Target, the bacterial transcription elongation factor GreB: MSKNNYTTRKGFDRYRDELNQLVKIERPEMTKTVAWAASLGDRSENADYKYGKKRLREIDKRIRFLTARIEDAVVVEPREIESDKIQFGATVTTEDEDGNTKKYSIVGVDETNPSQGLISWRSPIGKSLLGKEEGDLVIIRTPNGEKELEIIEIEYIDI

Starting binder, a 90-residue minibinder: DLEGMSAEELLARIDELRREAAEARRRGDYERYREAAEEAMRAVLRLGIKIPYGNLPDIQGMRQKIDNPEVLDRIFDELVEAYREFIRSQ

This is the structural model for those sequences.
């Protein structure tokens, strides 16, 4: 099994944009603020200095996290996929035994949003859908027990 | 470890990794070539993070060029020269 960090193009771009904002704007501005506060003397009693140092540590931690994610990302553009099988980046329409339909989009672990149907490819539901084709049946577990879903449609669209 | 390196140390490391990649390619060691090229991509990203100049390097785009070493080398050359010029202007 691959250990890759599959990420949609949009998810990757959001991380890249956040990293750029931190590196080019937030960190330099906070560094300037800390340098100014340090020039005023008693650092132990300067709230701006103490707050600024704390904020810089938080920024640096976030930069390290984003850098690692960007370095390890395997970026997938869903719109570029042509497949009859469900894979990372698929948007899947399912139908339950009662005829209710629901869409699931299979995304990276950092991109989930259950209310929008965005599920991780590593989640139990995501794993159950991967590799399936239209017409297949899958069993998922819900708070109300097991539920059988039929795969009605597989689309590779913009997520 | 790239995390603790200065800008000059990162530049030197990138040059070292690029030479190692070129040597590995010449001897047909494609596994070593890919490893060295990937590490150089990580080093140039770290350099871009340390130096707030221009857009951050597009290492995903560079990764797509790993089987075209001439193109990848041109991309590295452009990035490294831009960073060196910025450093000299400080």
């Amino acid at each position: 099994m691959s250990k890759n960090n599959y990420t949609t193009r949009k998810g990757f771009d959001r991380y890249r944009d956040e990293l750029n904002q931190l590196v080019k704007i937030e960190r330099p501005e906070m560094t300037k603020t800390v340098a100014w506060a340090a020039s005023l003397g008693d650092r132990s009693e300067n709230a701006d200095y103490k707050y600024g140092k704390k904020r810089l540590r938080e920024i640096d931690k976030r930069i390290r996290f984003l850098t690692a994610r960007i370095e390890d990302a395997v970026v997938v553009e869903p719109r570029e996929i042509e497949s009859d099988k469900i894979q990372f980046g698929a948007t899947v329409t399912t139908e339950d035994e009662d005829g209710n339909t629901k869409k699931y989009s299979i995304v990276g672990v950092d991109e989930t949003n259950p209310s929008q149907g965005l599920i991780s490819w590593r989640s139990p539901i995501g794993k159950s859908l991967l590799g399936k084709e239209e017409g297949d049946l899958v069993i998922i577990r819900t708070p109300n027990g097991e539920k059988e879903l039929e795969i009605i449609e597989i689309e590779y669209i913009d997520i | 470890d790239l995390e603790g390196m200065s800008a000059e140390e990162l530049l030197a490391r990138i040059d070292e990794l690029r030479r190692e990649a070129a040597e590995a390619r010449r001897r047909g060691d494609y596994e070593r070539y890919r490893e060295a090229a990937e590490e150089a991509m990580r080093a140039v990203l770290r350099l871009g993070i340390k130096i707030p100049y221009g857009n951050l390097p597009d290492i995903q785009g560079m990764r797509q060029k790993i089987d075209n070493p001439e193109v990848l080398d041109r991309i590295f050359d452009e990035l490294v020269e831009a960073y060196r010029e910025f450093i000299r202007s400080q």

The site on GreB was mostly helical, with strand residues at Ala73 and Val75. It mixed hydrophobic side chains, such as Phe12, Leu19, Val23 and Ile70, with charged ones, such as Arg9, Asp13, Arg16, Lys24 and Glu71. The binder faced it mainly with helix 2, helix 3 and the loop between them. All structures and binding changes here came from a computational model that judged predicted interfaces, and none was measured.

The first variant combined Leu45 to Thr in binder helix 2 with Tyr53 to Glu in the loop, and its predicted binding fell far below that of the starting sequence. Leu45 had rested against GreB's Glu71, while Tyr53 had only grazed GreB's Lys24. The model could not place the variant reliably. Replacing large nonpolar surfaces with polar ones may have disturbed the interface or the binder's own fold, but neither mutation could be blamed alone.

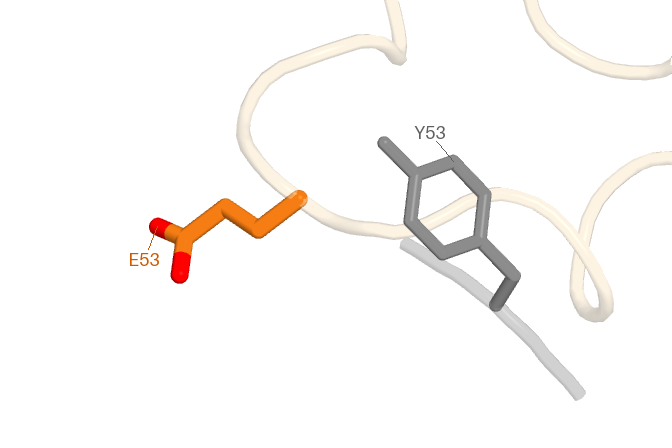
Tyr53 to Glu laid onto the starting pose, with the old side chain gray and the new one orange; target residues, blue elsewhere, are too distant to be drawn. These views use one predicted model apiece and draw its polar contacts as dashes; only those that persist from model to model count as bonds in the text.

Versus the parent sequence, meaning the best design so far, the Gln60 to Ala variant was predicted to bind about equally well. In helix 3, Gln60 had lain against the target's Phe12 and Val75 and hydrogen-bonded to its Ala73 backbone. Alanine kept only the packing. Elsewhere, binder Glu3 lost its salt bridge to target Arg64, while backbone hydrogen bonds formed from binder Gly48 and Ile51 to target Lys24, and from binder Leu56 to target Arg16. Gains and losses may have cancelled, and the parent stayed unchanged.

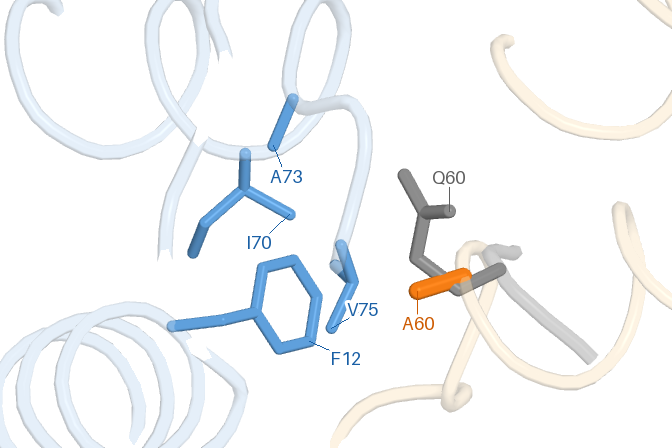
Gln60 to Ala, with target Phe12, Ile70, Ala73 and Val75.

Applied together, Gln60 to Ala and Gly61 to Ala were predicted to benefit binding, and this variant became the parent sequence. The contacts changed as they had with Ala60 alone, except that Ala61 brushed the target's Arg9, where glycine had made no lasting contact. The comparison pointed to Ala61, at least alongside Ala60. So faint a contact explained little, but alanine favors a helix more than glycine does and may have steadied helix 3.

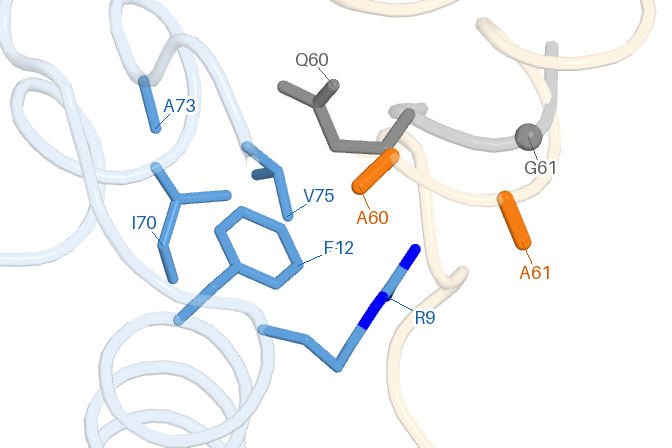
Gln60 to Ala and Gly61 to Ala, with target Arg9, Phe12, Ile70, Ala73 and Val75.

In modelled binding, the Arg46 to Val variant greatly underperformed the parent. From helix 2, arginine had reached across the target's Thr67 and formed a salt bridge with its Glu71. Valine, short and nonpolar, held neither contact, which probably accounted for the loss.

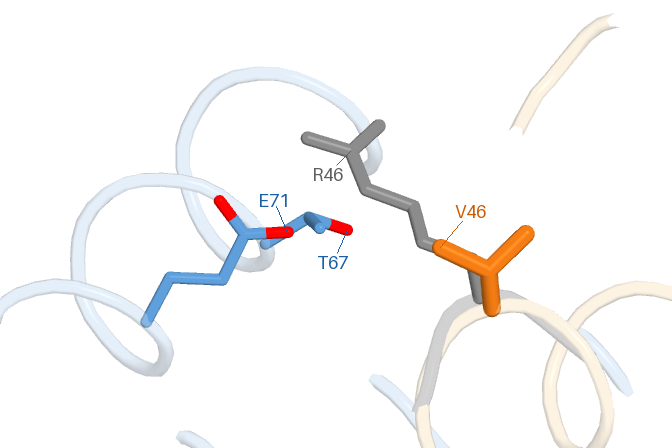
Arg46 to Val, with target Thr67 and Glu71.

Compared with the parent, the Asp58 to Tyr variant was predicted to be a much weaker binder. This loop aspartate had formed a salt bridge with GreB's Arg9 and leaned on its Arg16, although GreB's like-charged Asp13 lay close by. No dependable complex emerged with tyrosine. A bulky, neutral ring may have been a poor match for a spot flanked by arginines.

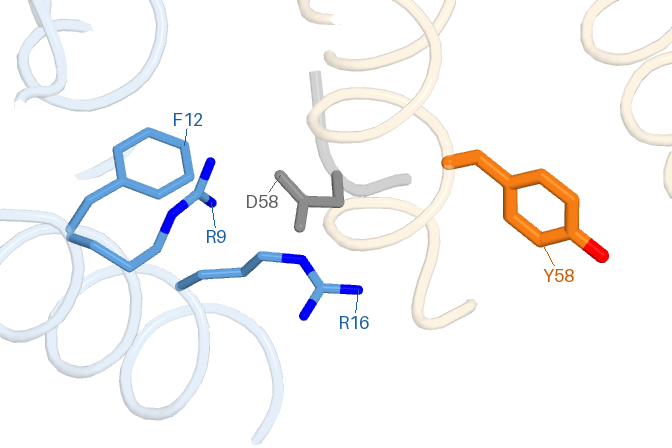
Asp58 to Tyr laid onto the parent's pose, with target Arg9, Phe12 and Arg16.

Pairing Arg42 to Lys in helix 2 with Leu56 to Arg in the loop was predicted to be highly detrimental. Arg42 had lain along the target's Glu71. Leu56 had nestled against the target's Leu19 and Asn20, with backbone hydrogen bonds to its Arg16 and Asn20. The variant's placement was uncertain. Bringing a positive charge to that partly hydrophobic patch was the more drastic change chemically, but the lysine could also have contributed.

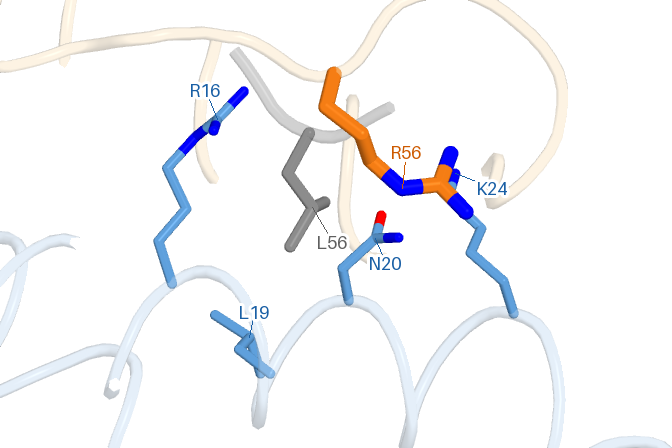
Leu56 to Arg laid onto the parent's pose, with target Arg16, Leu19, Asn20 and Lys24.

The Asp58 to Glu variant's computed binding trailed far behind the parent's. Glutamate preserved the charge that had paired with GreB's Arg9 and added just one methylene group, yet the model found no convincing way to dock it. Negative charge alone was apparently insufficient, and the position seemed to need aspartate's shorter reach.

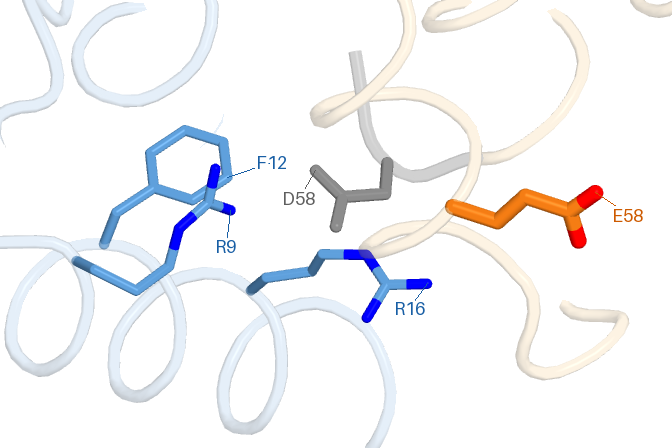
Asp58 to Glu laid onto the parent's pose, with target Arg9, Phe12 and Arg16.

Against the parent, the Ala60 to Trp variant was expected to be the weaker binder. Tryptophan met the same target residues as alanine, Phe12 and Val75, so its bulk brought no new partner. Meanwhile, binder Asp58 switched its salt bridge from target Arg9 to Arg16 and moved away from target Asp13, and binder Leu56 lost its backbone hydrogen bond to that same Arg16. The large ring may have pushed the neighboring loop into a less favorable arrangement.

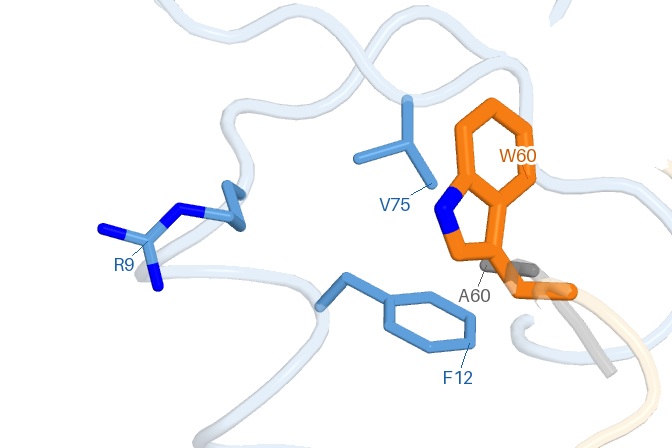
Ala60 to Trp, with target Arg9, Phe12 and Val75.

In the binder's loop, Pro52 to Gly was predicted to be highly beneficial, and it joined Ala60 and Ala61 in the parent sequence. Proline had only skimmed the target's Lys24, and glycine only skimmed its Val23. Binder Ile59 gained packing against target Glu71, while the backbone hydrogen bonds from binder Gly48 and Ile51 to target Lys24 disappeared. These contacts did not readily explain so large a gain. Proline's ring restricts the backbone, so glycine may have let the loop relax and seat the binder better.

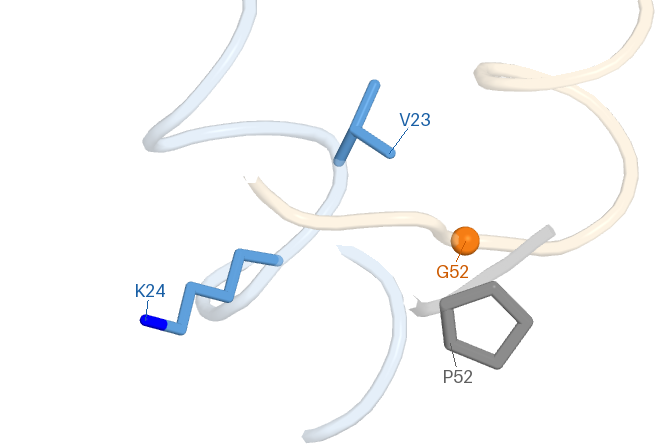
Pro52 to Gly, with target Val23 and Lys24.

The variant carrying Asp58 to Lys and Arg63 to Asn underperformed this new parent by a wide margin in predicted binding. Lysine reversed the charge facing GreB's Arg9 and Arg16. In helix 3, asparagine shortened a side chain that had hydrogen-bonded to the backbone of GreB's Glu71. Either could have been costly, and there was no trustworthy complex to inspect.

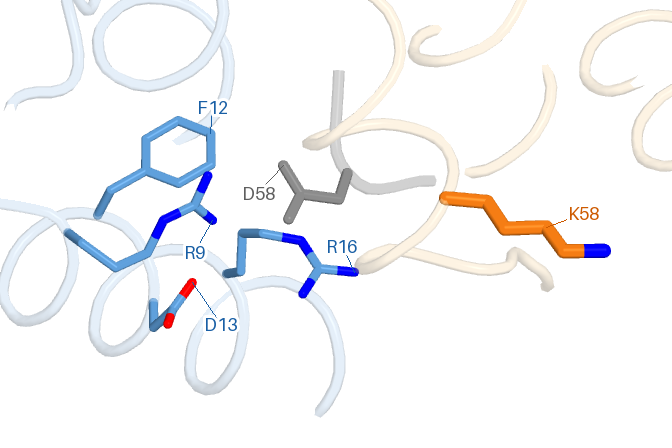
Asp58 to Lys laid onto the parent's pose, with target Arg9, Phe12, Asp13 and Arg16.

Versus the parent, the variant with Arg42 to His and Pro57 to Gln was modelled as a far weaker binder. Arg42 had rested on the target's Glu71, and Pro57, in the loop, had made only glancing contact with its Arg16. The model did not settle on a binding arrangement. Histidine may have lacked the reach of arginine, or this proline may have helped orient its neighbors Leu56 and Asp58, but the effects could not be separated.

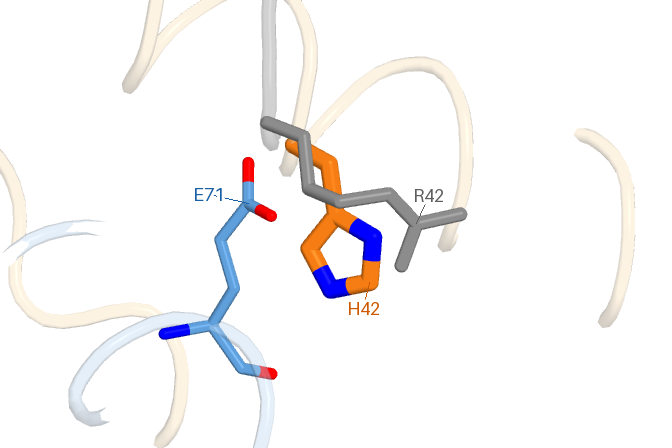
Arg42 to His, with target Glu71.

Applied alone, Arg46 to His was predicted to be neutral for binding, and it was not carried forward. Histidine stayed against GreB's Thr67 and replaced the salt bridge to its Glu71 with a hydrogen bond, while binder Glu3 gained contact with GreB's Arg64. Set beside the valine result, this suggested that position 46 needed a polar group able to reach the glutamate, though not necessarily a full charge.

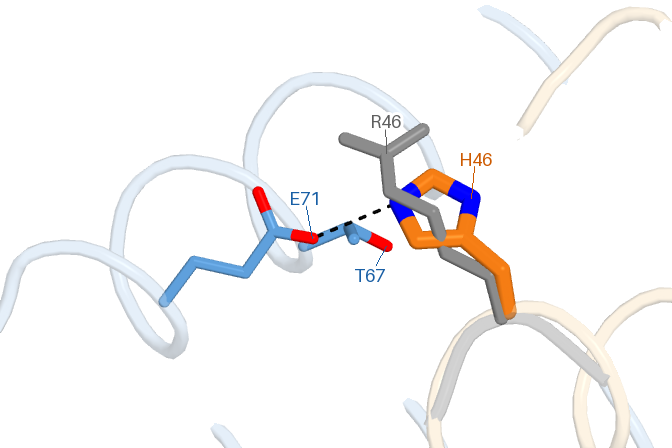
Arg46 to His, with target Thr67 and Glu71.

The Arg63 to Ala variant's predicted binding fell far short of the parent's. Alanine could not supply the hydrogen bond to the target's Glu71 backbone and made no persistent contact of its own. Binder Arg46 also lost its packing against target Thr67. The long side chain at 63 therefore seemed to act as a tether that helped keep nearby contacts in place.

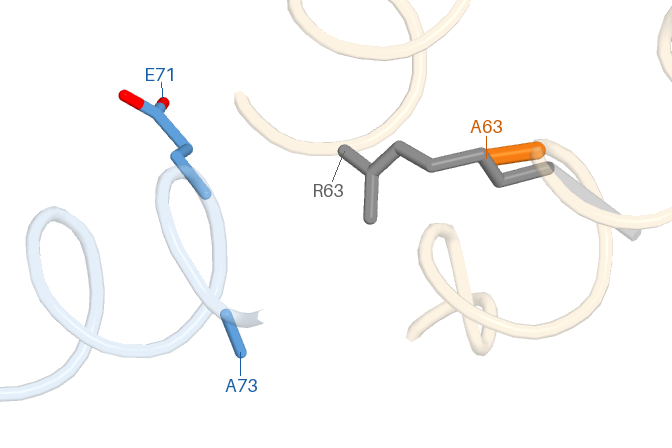
Arg63 to Ala, with target Glu71 and Ala73.

Relative to the parent, the variant with Arg46 to His and Arg63 to Lys was predicted to be an equally good binder, and the parent was retained. His46 hydrogen-bonded to GreB's Glu71 but no longer lay against its Thr67, and binder Glu3 again met GreB's Arg64. Lys63 preserved the hydrogen bond to the Glu71 backbone that alanine had lost, suggesting that another long, positively charged donor could do arginine's job.

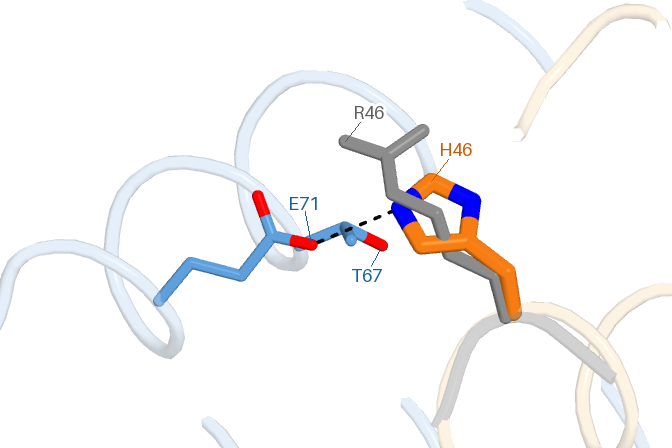
Arg46 to His in the double variant, with target Thr67 and Glu71.

Together, Leu56 to Glu and Ile59 to Arg were computed to be very damaging to binding. In the parent, Leu56 had covered the target's Leu19, Asn20 and Val23, and Ile59 in helix 3 had fitted against its Ile70 and Glu71. The variant could not be positioned with any certainty. Both mutations put charges where hydrophobic groups had met, and the cost of stripping water from those charges was a plausible cause.

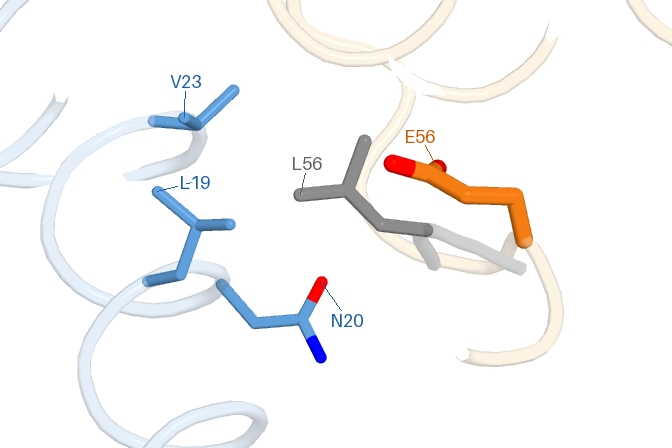
Leu56 to Glu laid onto the parent's pose, with target Leu19, Asn20 and Val23.

With Arg42 to His and Asp58 to Val, modelled binding greatly underperformed that of the parent. Histidine shortened the side chain lying along GreB's Glu71, and valine removed the charge paired with GreB's Arg9. No reliable complex was obtained. The result agreed with the other replacements of Asp58, although the share due to His42 remained unknown.

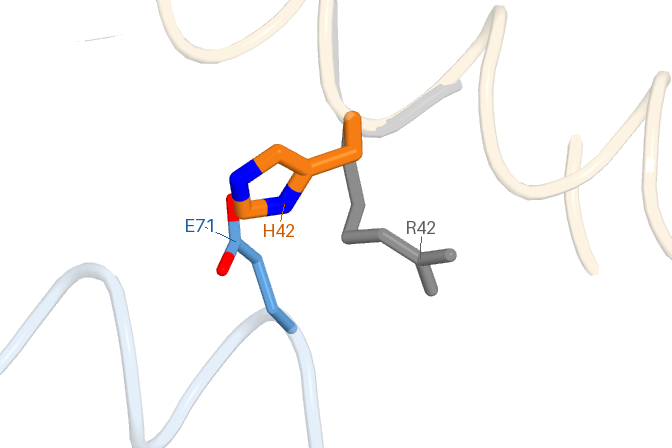
Arg42 to His laid onto the parent's pose, with target Glu71.

The best design overall carried Pro52 to Gly, Gln60 to Ala and Gly61 to Ala, and was predicted to bind far better than the start: DLEGMSAEELLARIDELRREAAEARRRGDYERYREAAEEAMRAVLRLGIKIGYGNLPDIAAMRQKIDNPEVLDRIFDELVEAYREFIRSQ

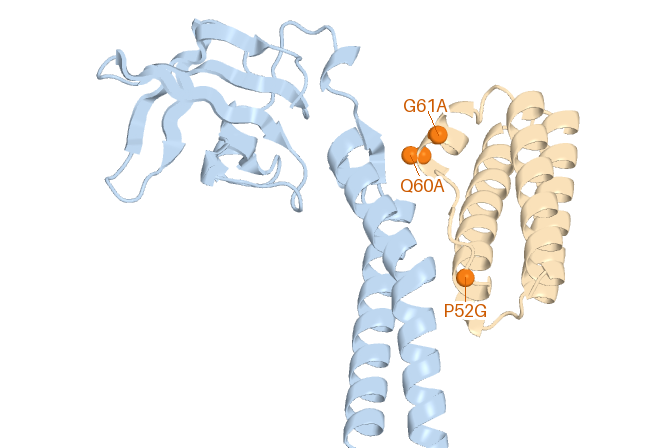
The whole final complex, with GreB pale blue, the binder pale orange and the side chains that differ from the start as orange spheres.

The predictions favored a binder that laid hydrophobic side chains along GreB: Ile49 and Leu56 against the target's Leu19 and Val23, Ile59 against its Ile70, and Ala60 against its Phe12 and Val75. Around these, they favored aspartate specifically at 58, facing the target's Arg9 and Arg16. Near the target's Glu71, they accepted arginine or histidine at 46 and a long donor, arginine or lysine, at 63. Binder Arg42 also lay there, but like Leu56 and Ile59 it was never mutated alone. At the fringe of the interface, glycine at loop position 52 and alanine at helical position 61 were preferred, probably for their effects on the backbone. The changes to avoid were replacing Asp58, placing short nonpolar residues at 46 or 63, enlarging 60 to tryptophan and, on the weaker evidence of paired mutations, putting charges at 56 or 59.